The binder covered a patch of the target where helices meet the edge of a sheet, a mix of hydrophobic side chains and exposed backbone bordered by acidic residues and the chain's C-terminal tail. The target was an RNA-binding protein from an unclassified Candidatus Omnitrophota bacterium, possibly a single domain of it, and the binder was an antibody Fv.

Target sequence: MTRKKGKKPEEIGLIISQVIKKLDTKTHGSIEEIVQAWHNAVEAKAISHTKPVAIKKNILTIEVDSSTWLYMLSLKKKNTLLKMQKALGKEKIKDIRFRMGEIM

Starting design: VH: QVQLVQSGSEVKKPGASVKVSCKASGYTLANPGISWVRQAPGQGLEWMGWINFNTGRTKYGNNLQGRVTVTTDTSTATAYMEVRSLTSDDTAVYYCARPRPPYLDPGLGVWGQGTLVTVSS VL: DVVMTQSPLSLPVTLGQPASISCRSSQSLLDGFGINQLNWFQQRPGQSPRRLIYKASERDSGVPDRFSGSGSGTTFTLKISRVEAEDVGIYYCMQSRHRRLTFGQGTKVEIK

Residues are numbered sequentially along each chain, not by an antibody scheme. All structures and binding effects here are model predictions, and experiments might show something different.

## Variant 1: VH 31, 50 and VL 33

Mutating N to G at VH position 31, W to L at VH 50 and F to A at VL 33 gave a large predicted loss against the starting design. No reliable pose emerged. VL F33 had rested on target I31, P52 through I55 and L60, and VH W50 on target I103 and M104. Shrinking both aromatics probably removed too much hydrophobic contact.

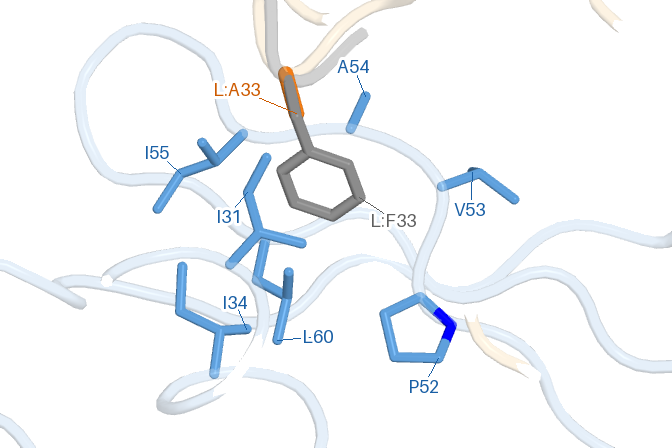
F to A at VL 33, overlaid on the earlier pose near target I31, P52 through I55 and L60, with the old side chain gray, the new one orange and target residues blue. Here and below, any dashes link polar atoms that lie close in one sampled model; the text goes by what most predictions agree on, which may be fewer bonds.

## Variant 2: VH 52, 57 and VL 35, 99

Predicted affinity decreased with N to T at VH position 52, R to T at VH 57, I to M at VL 35 and R to Y at VL 99. VL R99 had formed a salt bridge with target E63 and a hydrogen bond to the E102 backbone, whereas tyrosine only grazed M104. VL M35 kept the old contacts and VH T57 met target E102, but the pose shifted, obscuring the cause.

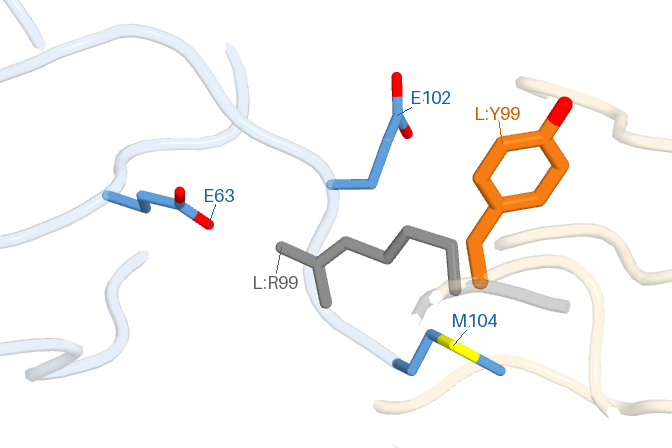
R to Y at VL 99, with target E63, E102 and M104.

## Variant 3: VH 29 and VL 32, 34

L to F at VH position 29, G to S at VL 32 and G to A at VL 34 were predicted to destabilize the complex severely. The binder could not be placed with confidence. VL G32 had made a backbone-to-backbone hydrogen bond with target I55, and the loop may need glycine's flexibility to meet that strand.

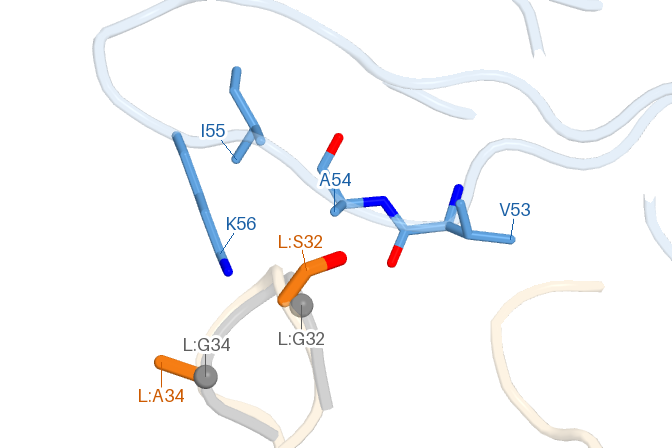
G to S at VL 32 and G to A at VL 34, overlaid on the earlier pose beside target V53 through K56.

## Variant 4: VH 106 and VL 58, 99

P to N at VH position 106, E to D at VL 58 and R to S at VL 99 produced a predicted gain, making this the current lead. VH N106 hydrogen-bonded to target K51, which proline's side chain cannot do. The pose shifted, adding VH contacts with target H49, D65 and E102. VL D58 drew back from target H28, and VL S99 gave up the E63 salt bridge, which was apparently dispensable.

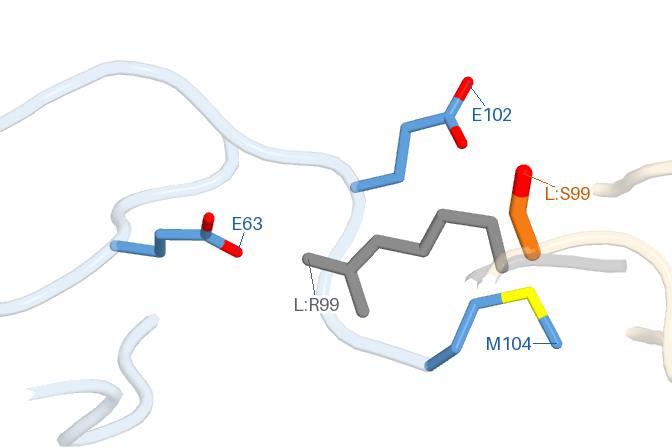
R to S at VL 99, with target E63, E102 and M104.

## Variant 5: VH 57, 103 and VL 33, 35

A variant with R to E at VH position 57, Y to D at VH 103, F to P at VL 33 and I to M at VL 35 was inferior to the current lead by the score. It adopted a different pose. VH E57 lost arginine's hold on target D65, plausibly through charge repulsion. VL P33 covered less of the strand, and VL M35 left target H28 and I31. VH 103 had no stable contact before or after.

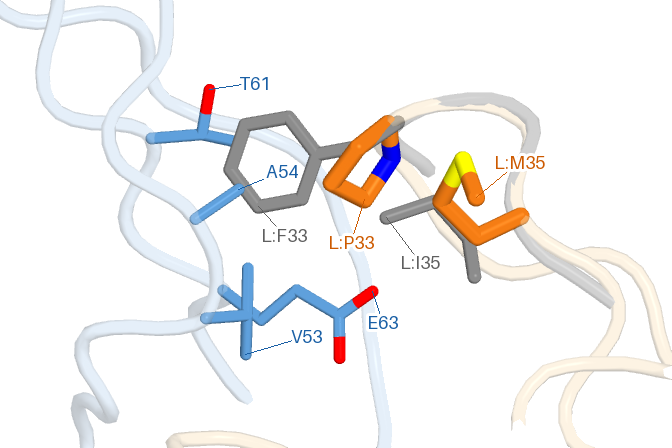
F to P at VL 33 and I to M at VL 35 near target V53, A54, T61 and E63, with the old binder overlaid on the new pose.

## Variant 6: VH 99, 101 and VL 33, 100

P to R at VH position 99, P to K at VH 101, F to L at VL 33 and R to P at VL 100 were predicted to stabilize the complex, and all were carried forward. VH R99 hydrogen-bonded to the target M104 backbone, despite lying near positively charged K51. VL L33 kept target P52 through I55 while releasing I31 and L60. VH K101 and VL P100 made no lasting contact.

In the shifted pose, VH N52 bonded to target D65, and VH Y103 nestled among target V35, W38, H39, I47 and T50 through P52. Removing two prolines may have let its loop settle there.

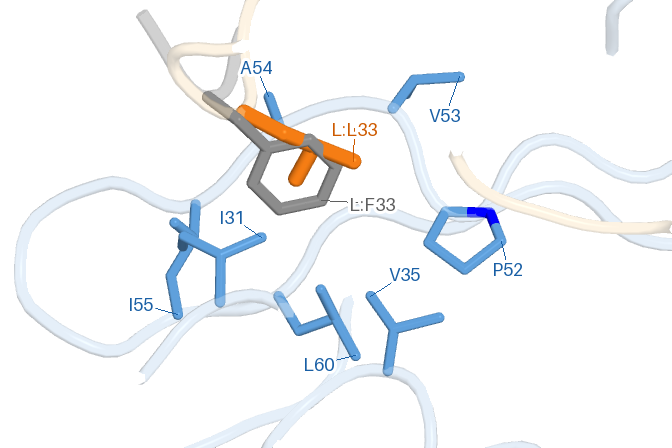
F to L at VL 33, with target I31, V35, P52 through I55 and L60.

## Variant 7: VH 29, 57, 103 and VL 32

With L to I at VH position 29, R to D at VH 57, Y to Q at VH 103 and G to S at VL 32, predicted affinity decreased sharply. VH Q103 reached only target V35 and H39, losing tyrosine's hydrogen bonds to W38, T50 and I47. VH D57 forfeited a salt bridge with target E102, and VL S32 bonded to the target V53 backbone instead of I55.

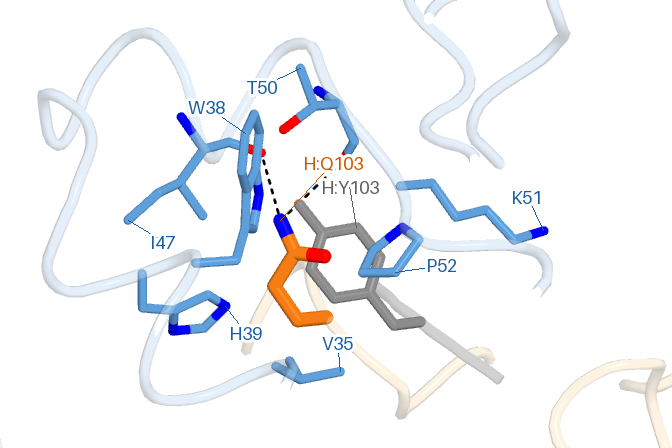
Y to Q at VH 103, with target V35, W38, H39, I47 and T50 through P52.

## Variant 8: VH 29, 103 and VL 33

L to P at VH position 29, Y to F at VH 103 and L to P at VL 33 brought a large predicted loss. No dependable pose was found. Phenylalanine lacks the hydroxyl that likely anchored VH Y103 in its pocket, but either proline could also have distorted its loop.

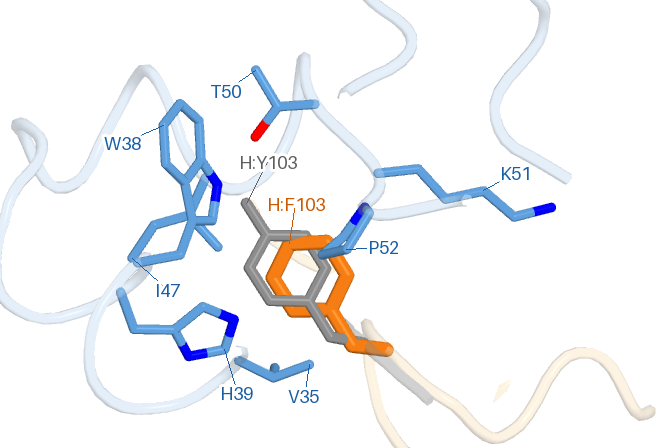
Y to F at VH 103, with target V35, W38, H39, I47 and T50 through P52.

## Variant 9: VH 29 and VL 60

Predicted affinity increased with L to F at VH position 29 and D to E at VL 60, and this became the current lead. Both residues at VH 29 merely brushed target S48, and neither at VL 60 held a contact. VL L101 gained packing against target M104 while VH R99 lost it. The contacts did not explain the gain.

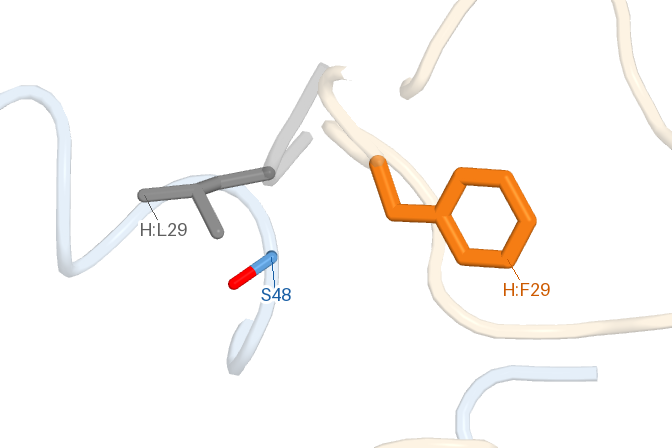
L to F at VH 29, beside target S48.

## Variant 10: VH 32, 57, 103

P to V at VH position 32, R to L at VH 57 and Y to N at VH 103 were predicted to destabilize the complex greatly. VH N103 lost all of tyrosine's pocket contacts, probably being too short and polar. VH L57 touched target E102 but could not pair with its charge, and VH V32 left target S48.

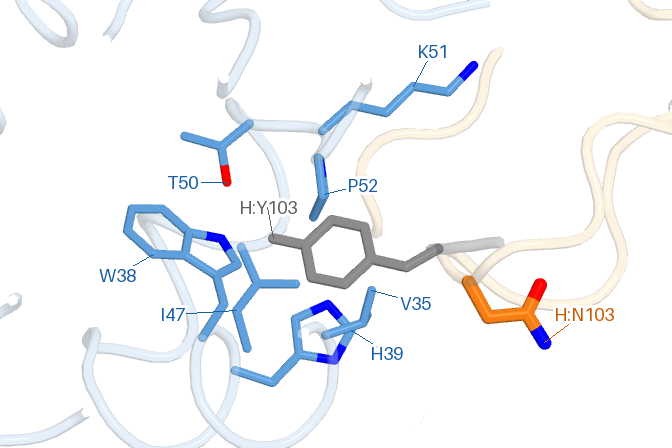
Y to N at VH 103, with target V35, W38, H39, I47 and T50 through P52.

## Variant 11: VH 29 and VL 33

Reverting F to L at VH position 29 and L to F at VL 33 gave a predicted loss. The larger VL F33 added contacts with target I31, V35 and L60, but VH lost hydrogen bonds to target D65 and M104 and packing against I47. The ring may have nudged VH out of position.

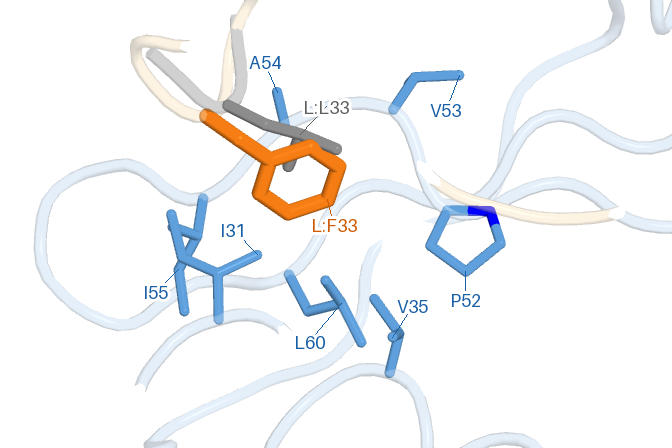
L to F at VL 33 near target I31, V35, P52 through I55 and L60, with the old binder overlaid on the new pose.

## Variant 12: VH 29, 57, 99 and VL 99

The combination of F to N at VH position 29, R to G at VH 57, R to M at VH 99 and S to E at VL 99 was inferior by the score. VH M99 removed the like-charge pairing with target K51 but also the hydrogen bond to M104, and VH G57 abandoned the E102 salt bridge. A new backbone hydrogen bond between VH N29 and target S48 apparently did not compensate. VL 99 stayed against target M104.

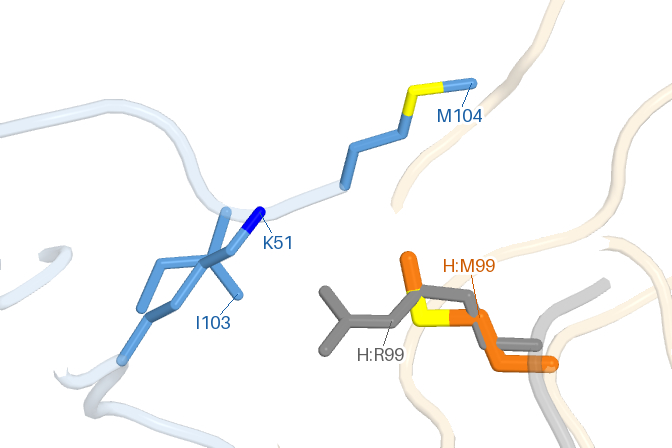
R to M at VH 99, with target K51, I103 and M104.

## Variant 13: VH 103 and VL 55

Y to I at VH position 103 and K to P at VL 55 lowered predicted affinity. VH I103 retained only target V35 and H39, suggesting that hydrophobicity alone could not replace tyrosine's reach and hydrogen bonds. VL P55 traded a salt bridge with target E32 for contact with H28.

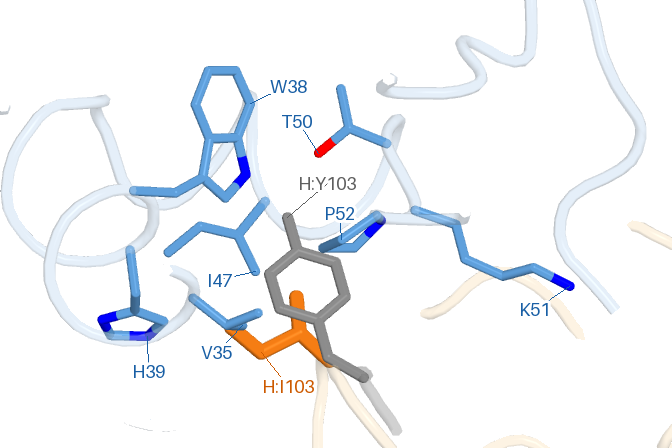
Y to I at VH 103, with target V35, W38, H39, I47 and T50 through P52.

## Variant 14: VH 54 and VL 32

A large predicted loss followed N to A at VH position 54 and G to W at VL 32. The pose became uncertain. Alanine could not supply VH N54's hydrogen bonds to target D65 and the S48 backbone, and tryptophan probably crowded the strand where VL G32 had met target I55.

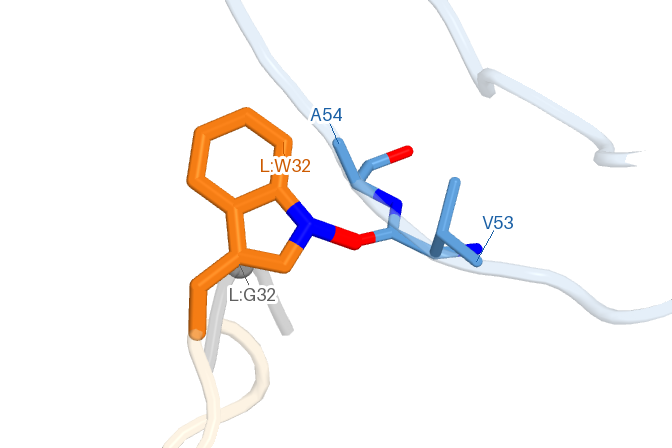
G to W at VL 32, beside target V53 and A54.

## Variant 15: VH 109 and VL 33, 60

G to A at VH position 109, L to F at VL 33 and E to D at VL 60 were predicted to destabilize the complex. Neither VH 109 nor VL 60 had stable target contacts. VL F33 again covered more surface while VH lost contacts, this time with target D65, I47 and W38. The repetition pointed toward phenylalanine without isolating it.

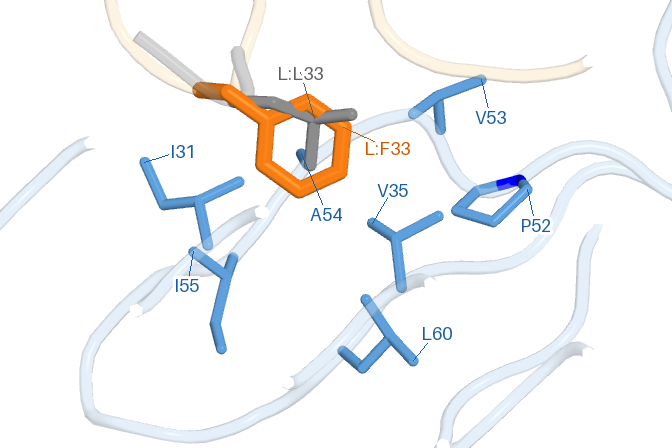
L to F at VL 33, with target I31, V35, P52 through I55 and L60.

## The resulting design

Variant 9 was the best overall, combining the mutations of variants 4, 6 and 9. It was far superior to the starting design by the score, with a confidently predicted interface.

Final design: VH: QVQLVQSGSEVKKPGASVKVSCKASGYTFANPGISWVRQAPGQGLEWMGWINFNTGRTKYGNNLQGRVTVTTDTSTATAYMEVRSLTSDDTAVYYCARRRKPYLDNGLGVWGQGTLVTVSS VL: DVVMTQSPLSLPVTLGQPASISCRSSQSLLDGLGINQLNWFQQRPGQSPRRLIYKASDRESGVPDRFSGSGSGTTFTLKISRVEAEDVGIYYCMQSRHSPLTFGQGTKVEIK

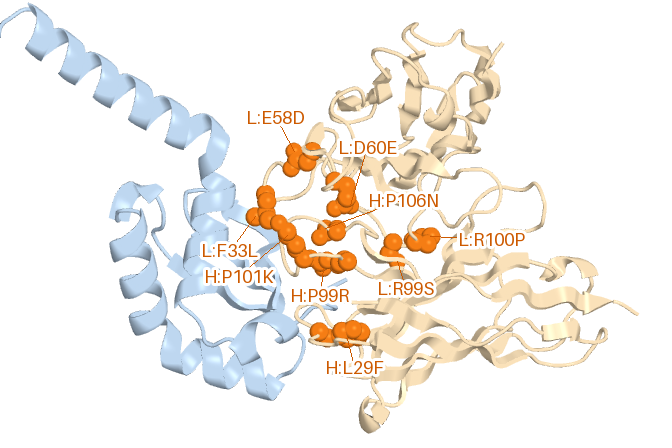
The final complex, with the target pale blue, the binder pale orange and side chains that differ from the start as orange spheres.

## What this target wants

Because mutations always came in groups, individual preferences remain inferences. The predictions favored tyrosine at VH 103, filling the pocket around target V35, W38 and I47 and hydrogen-bonding to W38 and T50. Along the target strand from P52 to I55, they favored glycine at VL 32 for backbone pairing and a medium-sized hydrophobic leucine at VL 33.

The acidic border suited asparagines at VH 52 and 54 facing target D65, arginine at VH 57 facing E102 and lysine at VL 55 facing E32. VH N106 offered target K51 a hydrogen bond, while target M104 was cradled by VH W47 and W50 and by VL S99 and L101, with VH R99 bonding to its backbone.

The predictions argued against replacing VH Y103, removing the positive charge at VH 57, adding any of the tested side chains at VL 32, or putting alanine or proline at VL 33. Even phenylalanine there, despite touching more of the target, came with predicted losses once the VH contacts were established.